Substitutions in a minibinder against the HD-GYP domain of RpfG

A lone tryptophan, set in a loop just ahead of a helix, is the landmark of the target surface examined here. The target is the HD-GYP domain of RpfG, a cyclic di-GMP phosphodiesterase response regulator from Xanthomonas campestris pv. campestris.

Target sequence: VEERERETLSRLARAIEYRDGGTSAFLERMSHVAGLVAEQLGLSEEEVRIIEMAAPLHDMGKIAIPDSVLLKPGKLTEDEMNVMKRHPRIGYELLSGSQNRFIQVGALIALRHHERYDGSGYPDGLVGEAIPLEARIVAVADVFDALLSARPYKEAWTMDAALAYLYAQRGRLFDPRCVDALLRGRAQLEQICGQFST

Starting minibinder, 68 residues: MSEKLERLIKILDEILAEYKKNGGDEDKAIAKMPEIGKKHGIDLNTDPALYAELIEIFKEIIEEEKNK

The two are predicted to dock like this:
């Protein structure tokens, strides 16, 4: 039951990523980057595995975001951004209530992955360590992966550029310990990114 | 931390400082990038890919600040 439930949600997460213009390979790369950060923070093997498996669920709430907002090229208006900002809570509501540990962590990640370490994020403006650690980890992994991903309007950044951006945002967007953990794992990070075809 | 990454971070810190000092003028901050790069051992005028990359990083940072 738990394995079937995990497989079904994983397939749905990949479908949502595809609709959003990404690929399953990018989602998988992001998951491994989240696992690397968790490992470098000293989390147990079990905790690392749970975070890797739950990270792809972060954007489940985008299923309820209309195409006119989700797929809009360029900058969203304030009203469109308010619609987009609903996806963390929607994802939480879709995933909450499960007794499956993997899905429980996925629900927390979905709800909190857009909170910012300085309290300027959403949906609730949580500050610092009030944000669950799993969400702080995925926030770093998600943005790192997004910067390395080619977009119709932007070329993929080099790894050094992406890391420089994350470092510049230490303590603002991101938990400094999570950014530092990613930097400590640089050699493994290069291996992960090489596996997912540049 | 690699030597290249350290140089990029230092350049970005100085560019952001210039942006704040000049009252939020992106073009003036970007115009100072070659001078700042030279201070940190990088000649941006001979590396247009790196120069474009620094502009993109800088613009992403200041765009995020506008969205606070």
């Amino acid at each position: 039951v738990e394995e079937r439930e995990r497989e079904t949600l994983s397939r749905l997460a990949r479908a949502i990523e595809y609709r959003d213009g990404g690929t399953s390979a990018f989602l998988e790369r992001m998951s491994h980057v989240a696992g690397l950060v968790a490992e470098q923070l000293g989390l147990s093997e079990e905790e690392v595995r749970i975070i890797e498996m739950a990270a792809p669920l972060h954007d489940m709430g985008k299923i309820a975001i209309p195409d006119s907002v989700l797929l809009k090229p360029g900058k969203l208006t304030e009203d469109e951004m308010n619609v987009m900002k609903r996806h963390p809570r929607i994802g939480y509501e879709l995933l909450s209530g499960s007794q499956n540990r993997f899905i429980q962590v996925g629900a927390l990640i979905a709800l909190r992955h857009h909170e910012r370490y300085d309290g300027s994020g959403y949906p609730d403006g949580l500050v610092g360590e009030a944000i669950p650690l799993e969400a702080r980890i995925v926030a770093v992994a998600d943005v790192f992966d997004a910067l390395l991903s080619a977009r119709p309007y932007k070329e993929a950044w080099t790894m050094d550029a992406a890391l420089a951006y994350l470092y510049a945002q230490r303590g603002r967007l991101f938990d400094p310990r999570c950014v530092d953990a990613l930097l400590r794992g640089r050699a493994q990070l290069e291996q992960i990114c090489g596996q997912f075809s540049t | 931390m690699s030597e290249k990454l350290e140089r990029l971070i230092k350049i970005l810190d100085e560019i952001l400082a210039e942006y704040k000092k000049n009252g939020g003028d992106e073009d003036k901050a970007i115009a100072k990038m070659p001078e700042i790069g030279k201070k940190h051992g990088i000649d941006l005028n001979t590396d247009p890919a790196l120069y474009a990359e620094l502009i993109e990083i800088f613009k992403e940072i200041i765009e995020e600040e506008k969205n606070k």

All structures and binding effects here are computed, and only experiments could confirm them. Each step alters the current lead, the best design so far, and every substitution is in the binder.

Step 1. Ile9→Met, in helix 1, is predicted to diminish binding. A branched hydrophobic side chain gives way to a longer, more flexible one. Neither the starting design nor this variant can be placed reliably on the target, so contacts cannot explain the difference. Ile9 stays.

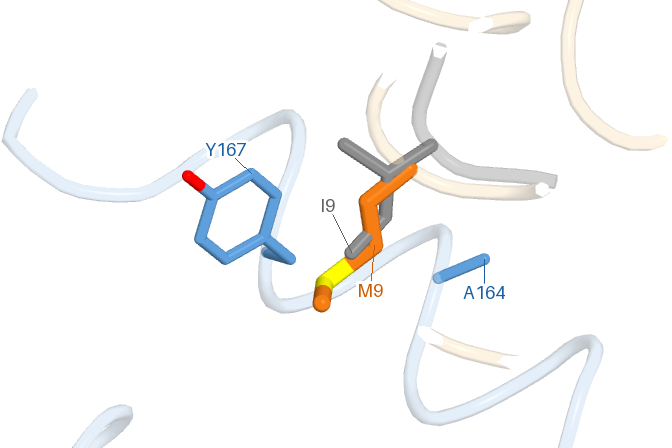
Ile9→Met with target Ala164 and Tyr167, showing the old side chain in gray, the new one in orange and target residues in blue. Here and below, any dashes link polar atoms that lie close in one sampled model; only those that persist from model to model count as bonds in the text.

Step 2. With Glu64→Leu and Asn67→Ser, both late in helix 3, computed binding goes down. The pair removes a negative charge and shortens a polar side chain. The binder's placement is still uncertain, and the two effects cannot be separated. Both substitutions are dropped.

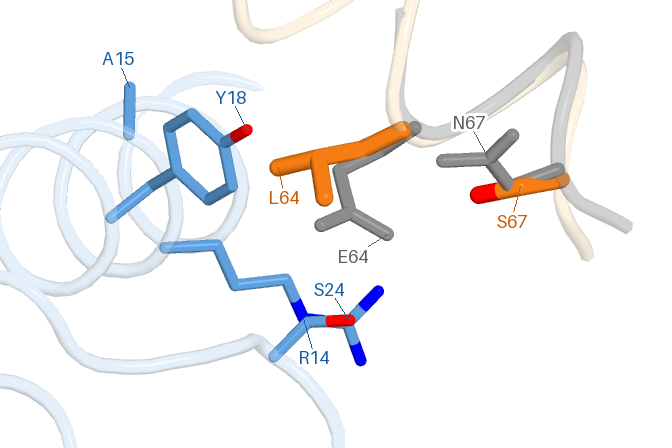
Glu64→Leu and Asn67→Ser, with the old binder laid onto the new pose near target Arg14, Ala15, Tyr18 and Ser24.

Step 3. Glu53→Ile, in helix 3, is inferior by the score. Isoleucine cannot make the side-chain hydrogen bonds open to glutamate, but there is no dependable model of the complex to show whether that matters here. Glu53 is retained.

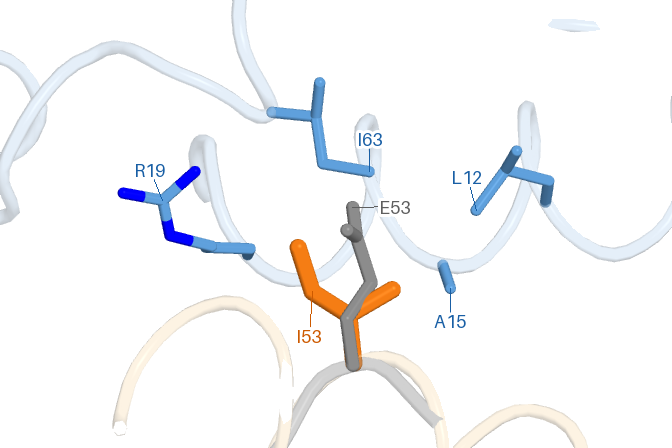
Glu53→Ile, with the old binder superimposed on the new pose near target Leu12, Ala15, Arg19 and Ile63.

Step 4. The Ile61→Tyr variant is predicted to bind worse. It puts a large aromatic ring on helix 3 in place of a compact aliphatic group. Excess bulk is a possible cause, though the docking is too uncertain to show it. The current lead is unchanged.

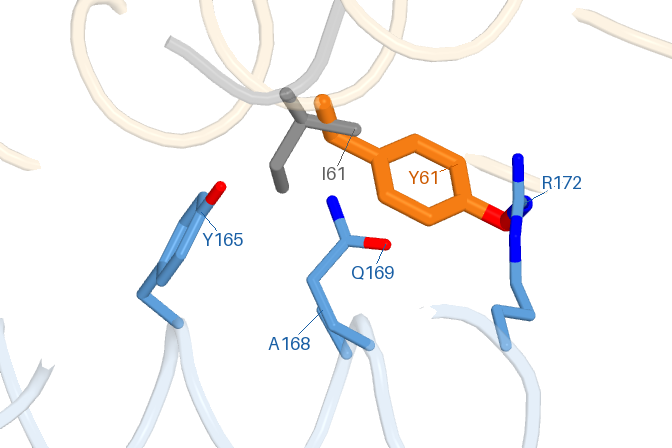
Ile61→Tyr beside target Tyr165, Ala168, Gln169 and Arg172.

Step 5. Lys68→Arg, at the binder's C-terminus, leaves computed binding about the same. Both side chains are long and positively charged, which may make them interchangeable here. Neither gives a well-defined complex, and Lys68 stays.

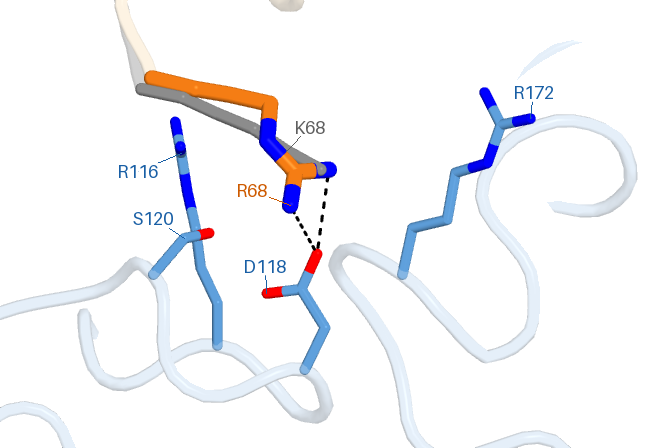
Lys68→Arg with target Arg116, Asp118, Ser120 and Arg172.

Step 6. Glu56→Phe together with Asn67→Asp is predicted to destabilize the complex. Helix 3 trades an acid for an aromatic ring near its middle and gains an acid near its end. No trustworthy contacts point to either as the cause, and neither is kept.

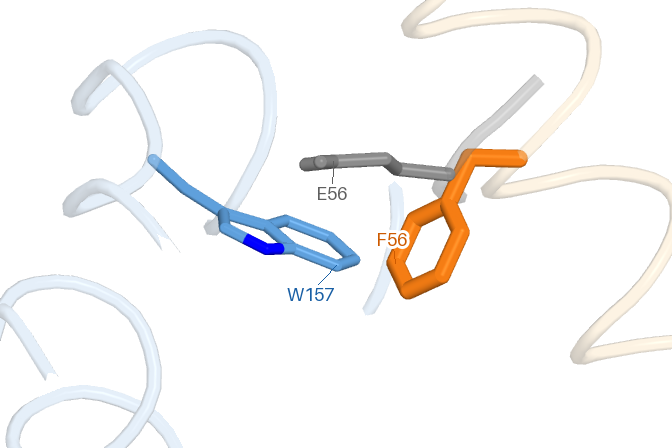
Glu56→Phe, from the paired substitution, with target Trp157.

Step 7. Glu56→Phe alone also sends computed binding down. Phenylalanine is therefore unfavorable without any change at position 67, and may account for some of the loss in step 6. The binding geometry remains unresolved, and the starting design is still the current lead.

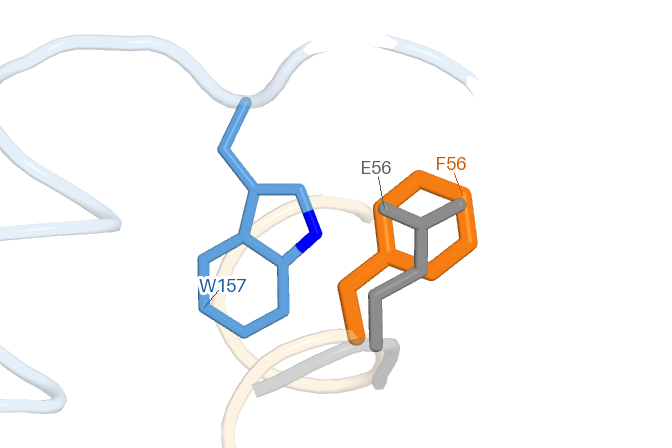
Glu56→Phe as a single substitution, with target Trp157.

Step 8. Ser2→Asp and Glu56→Lys together are predicted to boost binding. The binder now has a credible position on the target. Asp2, in the N-terminal loop, forms a salt bridge with target Arg186, while Lys56 on helix 3 rests against target Trp157. An acid complements arginine, and lysine's long hydrocarbon stem suits an indole ring, so either substitution could contribute. Both enter the current lead.

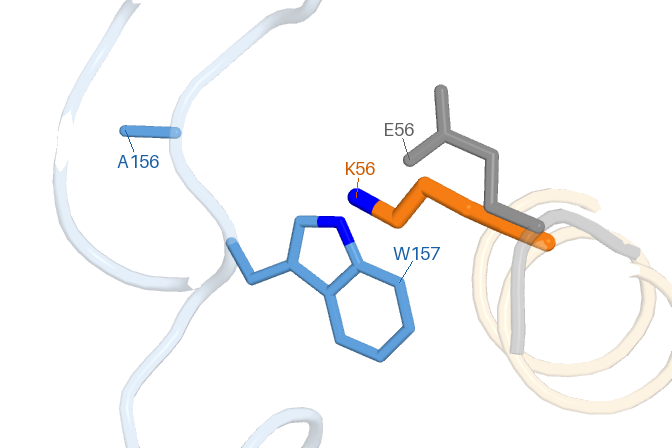
Glu56→Lys next to target Ala156 and Trp157.

Step 9. Ala49→Lys, early in helix 3, is far superior by the score. Neither side chain makes a lasting contact with the target, so local contacts do not explain the gain. Elsewhere, binder Lys20 is no longer close to target Arg172. Relief of that like-charge repulsion may help, but the link is indirect. Lys49 is carried forward.

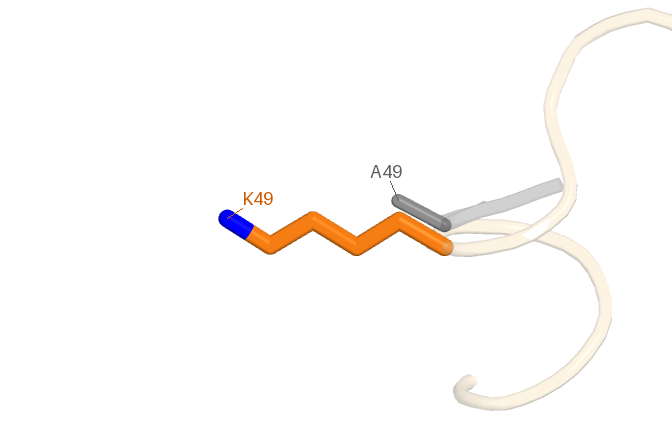
Ala49→Lys, with no target residue near enough to draw.

Step 10. Computed binding goes up with Leu8→Met and Leu12→Met, both in helix 1. Leu8 lies against target Asp160, whereas Met8 reaches both Asp160 and Ala164. Position 12 gives up its own packing on Ala164 and only grazes target Ala168. Flexible methionine may fit more easily over these small alanines, although neither substitution is tested alone. Both join the current lead.

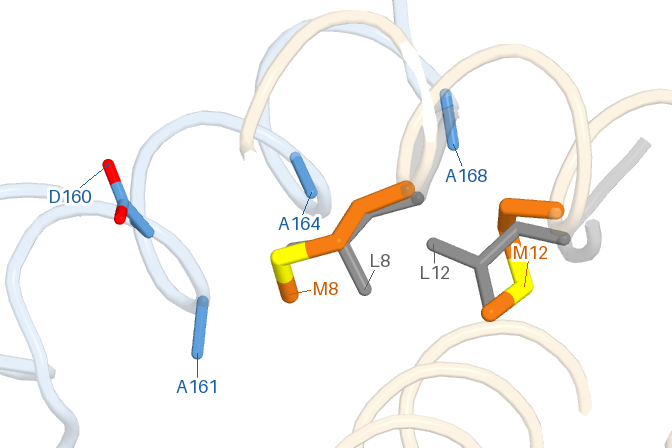
Leu8→Met and Leu12→Met with target Asp160, Ala161, Ala164 and Ala168.

Step 11. Ile61→Val, in helix 3, is predicted to stabilize the complex. Isoleucine touches target Tyr165, Ala168 and Gln169, while valine, one carbon smaller, keeps Tyr165 and Gln169. Binder Glu64 also loses its packing against target Leu173. A gain despite lost contacts suggests that a small side chain fits this spot better, which agrees with the result for tyrosine in step 4. Val61 is kept.

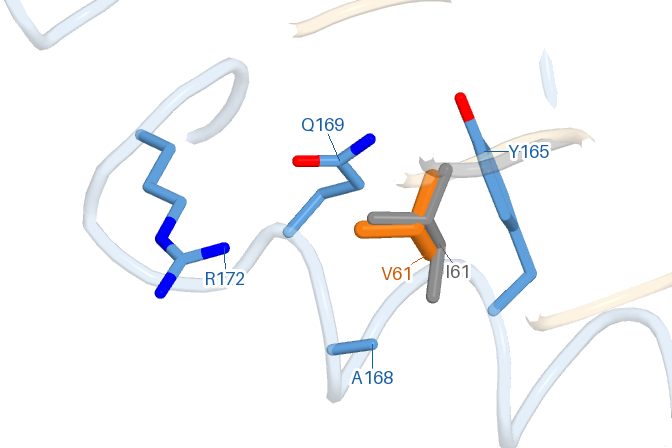
Ile61→Val among target Tyr165, Ala168, Gln169 and Arg172.

Step 12. Leu5→Lys, in helix 1, is predicted to diminish binding sharply. Leu5 nestles against target Asp160, Leu163 and Ala164, and with lysine the binder no longer docks convincingly. Despite the nearby aspartate, this patch appears to need hydrophobic packing, and burying a charge in it would be costly. Leu5 stays.

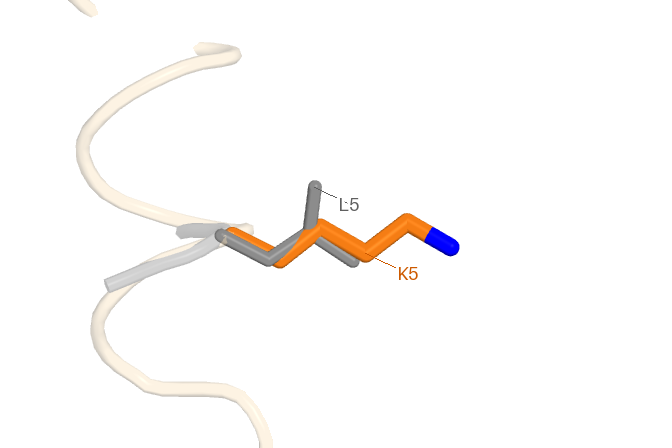
Leu5→Lys, with the old binder overlaid on the new pose and no target residue close enough to draw.

Step 13. The combination of Lys56→Phe and Glu64→Tyr is far inferior by the score. In the current lead, these helix 3 residues supply packing against target Trp157 and a salt bridge to target Arg116, respectively. With two aromatic rings in their place, the binder's position becomes uncertain. Phenylalanine at 56 is already suspect from step 7, and losing the salt bridge may add to the cost. Both are discarded.

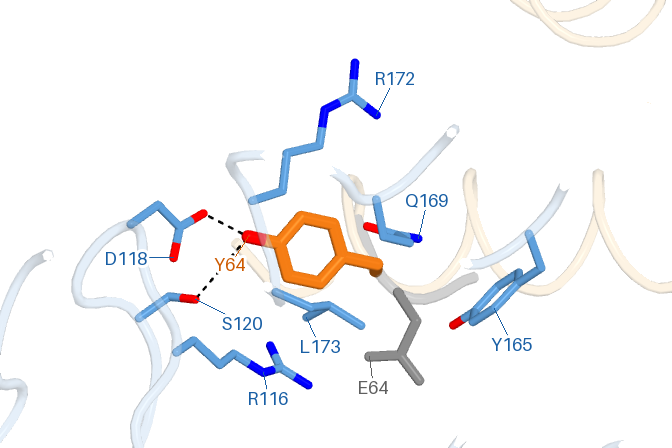
Glu64→Tyr with nearby target residues including Arg116, Tyr165, Arg172 and Leu173.

Step 14. Met12→Ile, in helix 1, makes no appreciable difference to predicted binding. Methionine brushes target Ala168, and isoleucine brushes both Ala164 and Ala168. Elsewhere, binder Ile9 gains packing on target Ala164, and Lys56 gains a salt bridge to target Glu155. Meanwhile, binder Leu5, Val61 and Glu65 lose their respective contacts with target Asp160, Gln169 and Arg172. These shifts may roughly cancel, and Met12 remains.

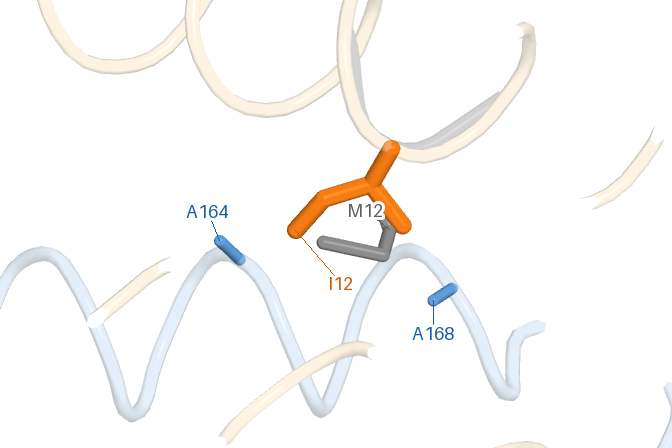
Met12→Ile near target Ala164 and Ala168.

Step 15. With Leu5→Val in helix 1 and Val61→Ile in helix 3, the design is predicted to bind much worse. Val5 keeps target Asp160 but loses Leu163 and Ala164, while Ile61 keeps target Tyr165 and trades Gln169 for Ala168. Binder Glu65 loses its salt bridge to target Arg172, and Lys68 parts from target Asp118 and Ser120. New packing by binder Met1, Met8 and Ile9 does not compensate. Ile61 reverses the gain of step 11, and the shorter reach at position 5 plausibly costs more on top of that. Neither is kept.

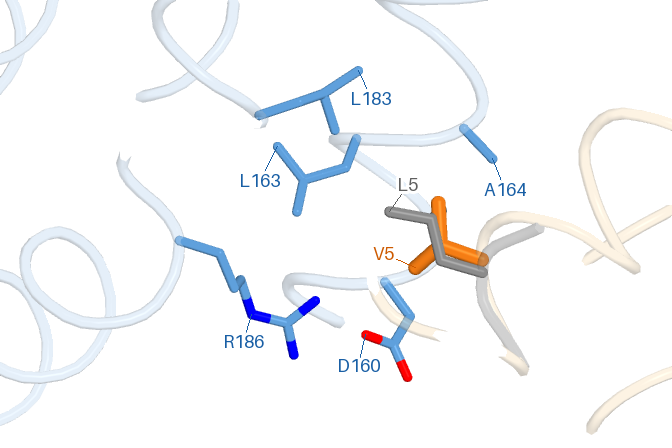
Leu5→Val with target Asp160, Leu163, Ala164, Leu183 and Arg186.

Step 16. Lys56→Glu is about level with the current lead by the score. Glutamate preserves the packing of helix 3 against target Trp157 and adds a hydrogen bond to it. Position 56 thus seems to accept a long, flexible side chain of either charge. This hints that Asp2 matters in step 8, though the design has changed since then. Lys56 stays.

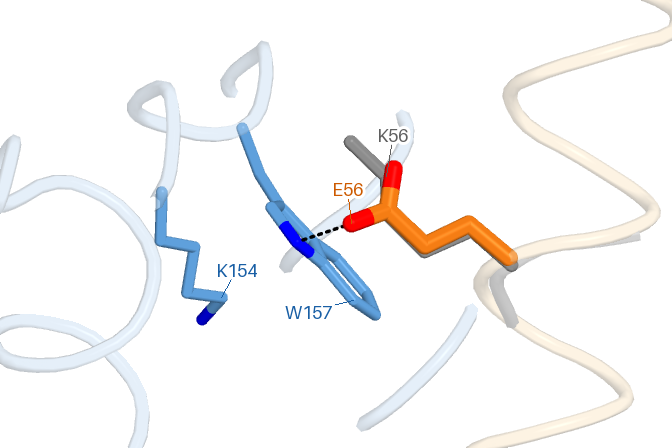
Lys56→Glu beside target Lys154 and Trp157.

Step 17. Computed binding goes down steeply with Leu5→Lys and Glu65→Arg. In the current lead, Leu5 on helix 1 covers target Asp160, Leu163 and Ala164, and Glu65 on helix 3 pairs with target Arg172. The variant has no reliable placement. Arg65 could repel Arg172, but Lys5 alone causes a large loss in step 12, so arginine's share is unknown. Both are dropped.

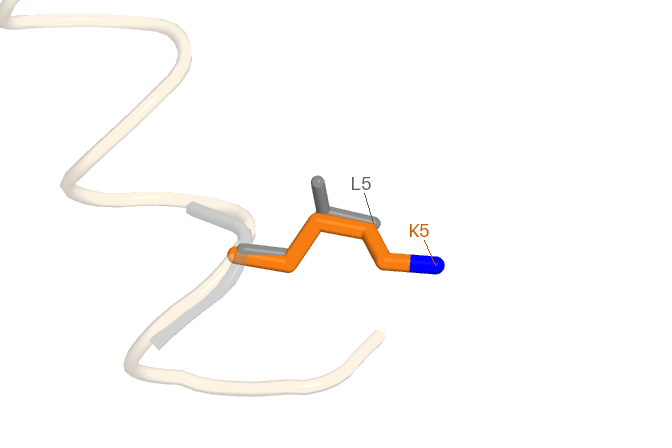
Leu5→Lys from the paired substitution, with the old binder laid onto the new pose and no target residue within drawing range.

Step 18. Lys56→Tyr is predicted to destabilize the complex severely. Lysine's contact from helix 3 to target Trp157 gives way to an ill-defined binding arrangement. Stacking a ring on tryptophan might look attractive, yet every aromatic variant at position 56 fares poorly. A rigid ring may not fit where lysine and glutamate can bend. The current lead stands.

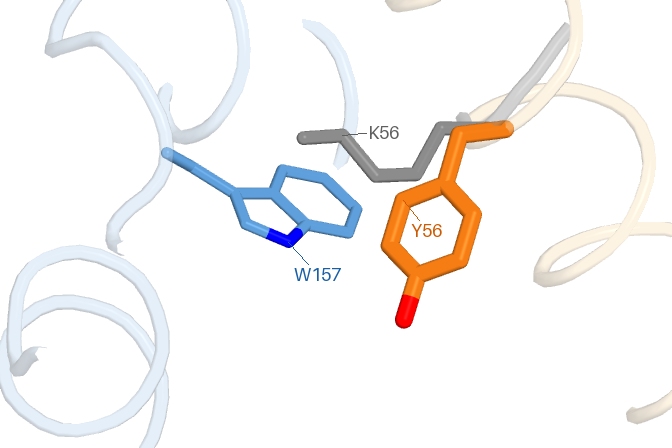
Lys56→Tyr with target Trp157.

Step 19. The Glu64→Phe variant is predicted to bind worse. This helix 3 position exchanges its salt bridge with target Arg116 for packing against Arg116, Arg172 and Leu173. Binder Glu63 also loses its salt bridge to target Lys75, while Val61 and Lys68 lose packing on target Gln169 and Ser120, respectively. Charge pairing appears to suit this basic region better than added hydrophobic surface. Glu64 is retained.

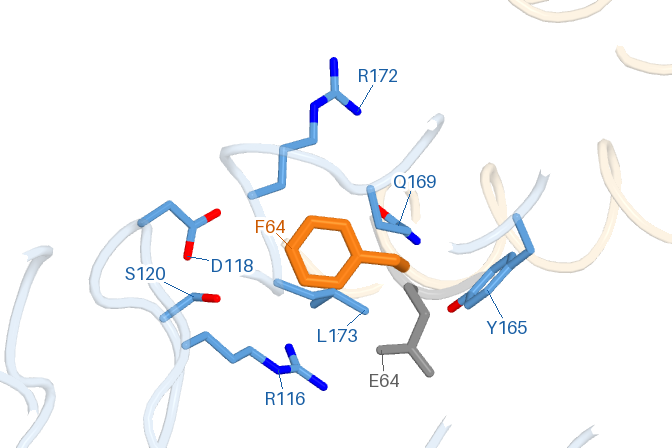
Glu64→Phe with surrounding target residues including Arg116, Gln169, Arg172 and Leu173.

The best design overall is the one from step 11, carrying Ser2→Asp, Leu8→Met, Leu12→Met, Ala49→Lys, Glu56→Lys and Ile61→Val. It is predicted to bind far better than the start, and its interface is modelled with confidence.

Final sequence: MDEKLERMIKIMDEILAEYKKNGGDEDKAIAKMPEIGKKHGIDLNTDPKLYAELIKIFKEVIEEEKNK

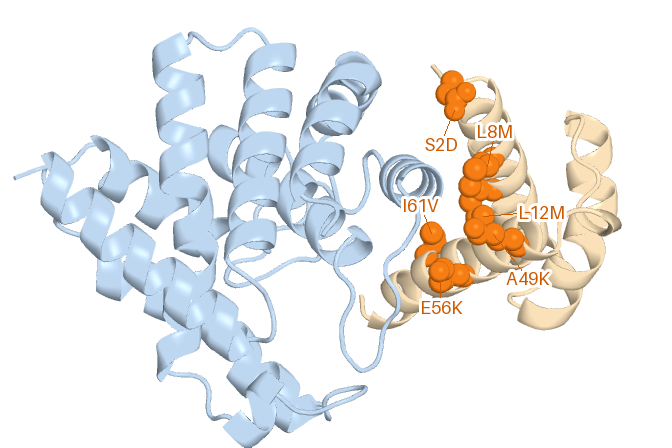
The final complex, with the target in pale blue, the binder in pale orange and side chains that differ from the start as orange spheres.

The predictions favor a binder that lays two helices against the target surface running from Trp157 to Gln169. On helix 1, they favor aliphatic side chains with enough reach: Leu5 on target Asp160, Leu163 and Ala164, Met8 on Asp160 and Ala164, and Ile9 on Tyr167. Binder position 12 is peripheral and accepts methionine or isoleucine. On helix 3, they favor a small valine at 61 against target Tyr165 and Gln169, and a flexible lysine or glutamate at 56 against target Trp157. Binder Glu53 hydrogen-bonds to target Thr158, while Ile57 and Glu60, neither of which is varied, both pack against target Trp157 and Tyr165.

Around this core, the modelled interface pairs opposite charges. Binder Glu63, Glu64 and Glu65 meet target Lys75, Arg116 and Arg172, respectively, and binder Lys4 and Lys68 meet target Asp160 and Asp118. Lysine at binder position 49 is strongly favored despite having no steady partner. The role of binder Asp2 is less clear, since in the final model it lacks the salt bridge to target Arg186 and sits near the like-charged Asp160. The predictions argue against lysine at position 5, probably against a shorter side chain there, and against aromatic rings at 56, 61 and 64.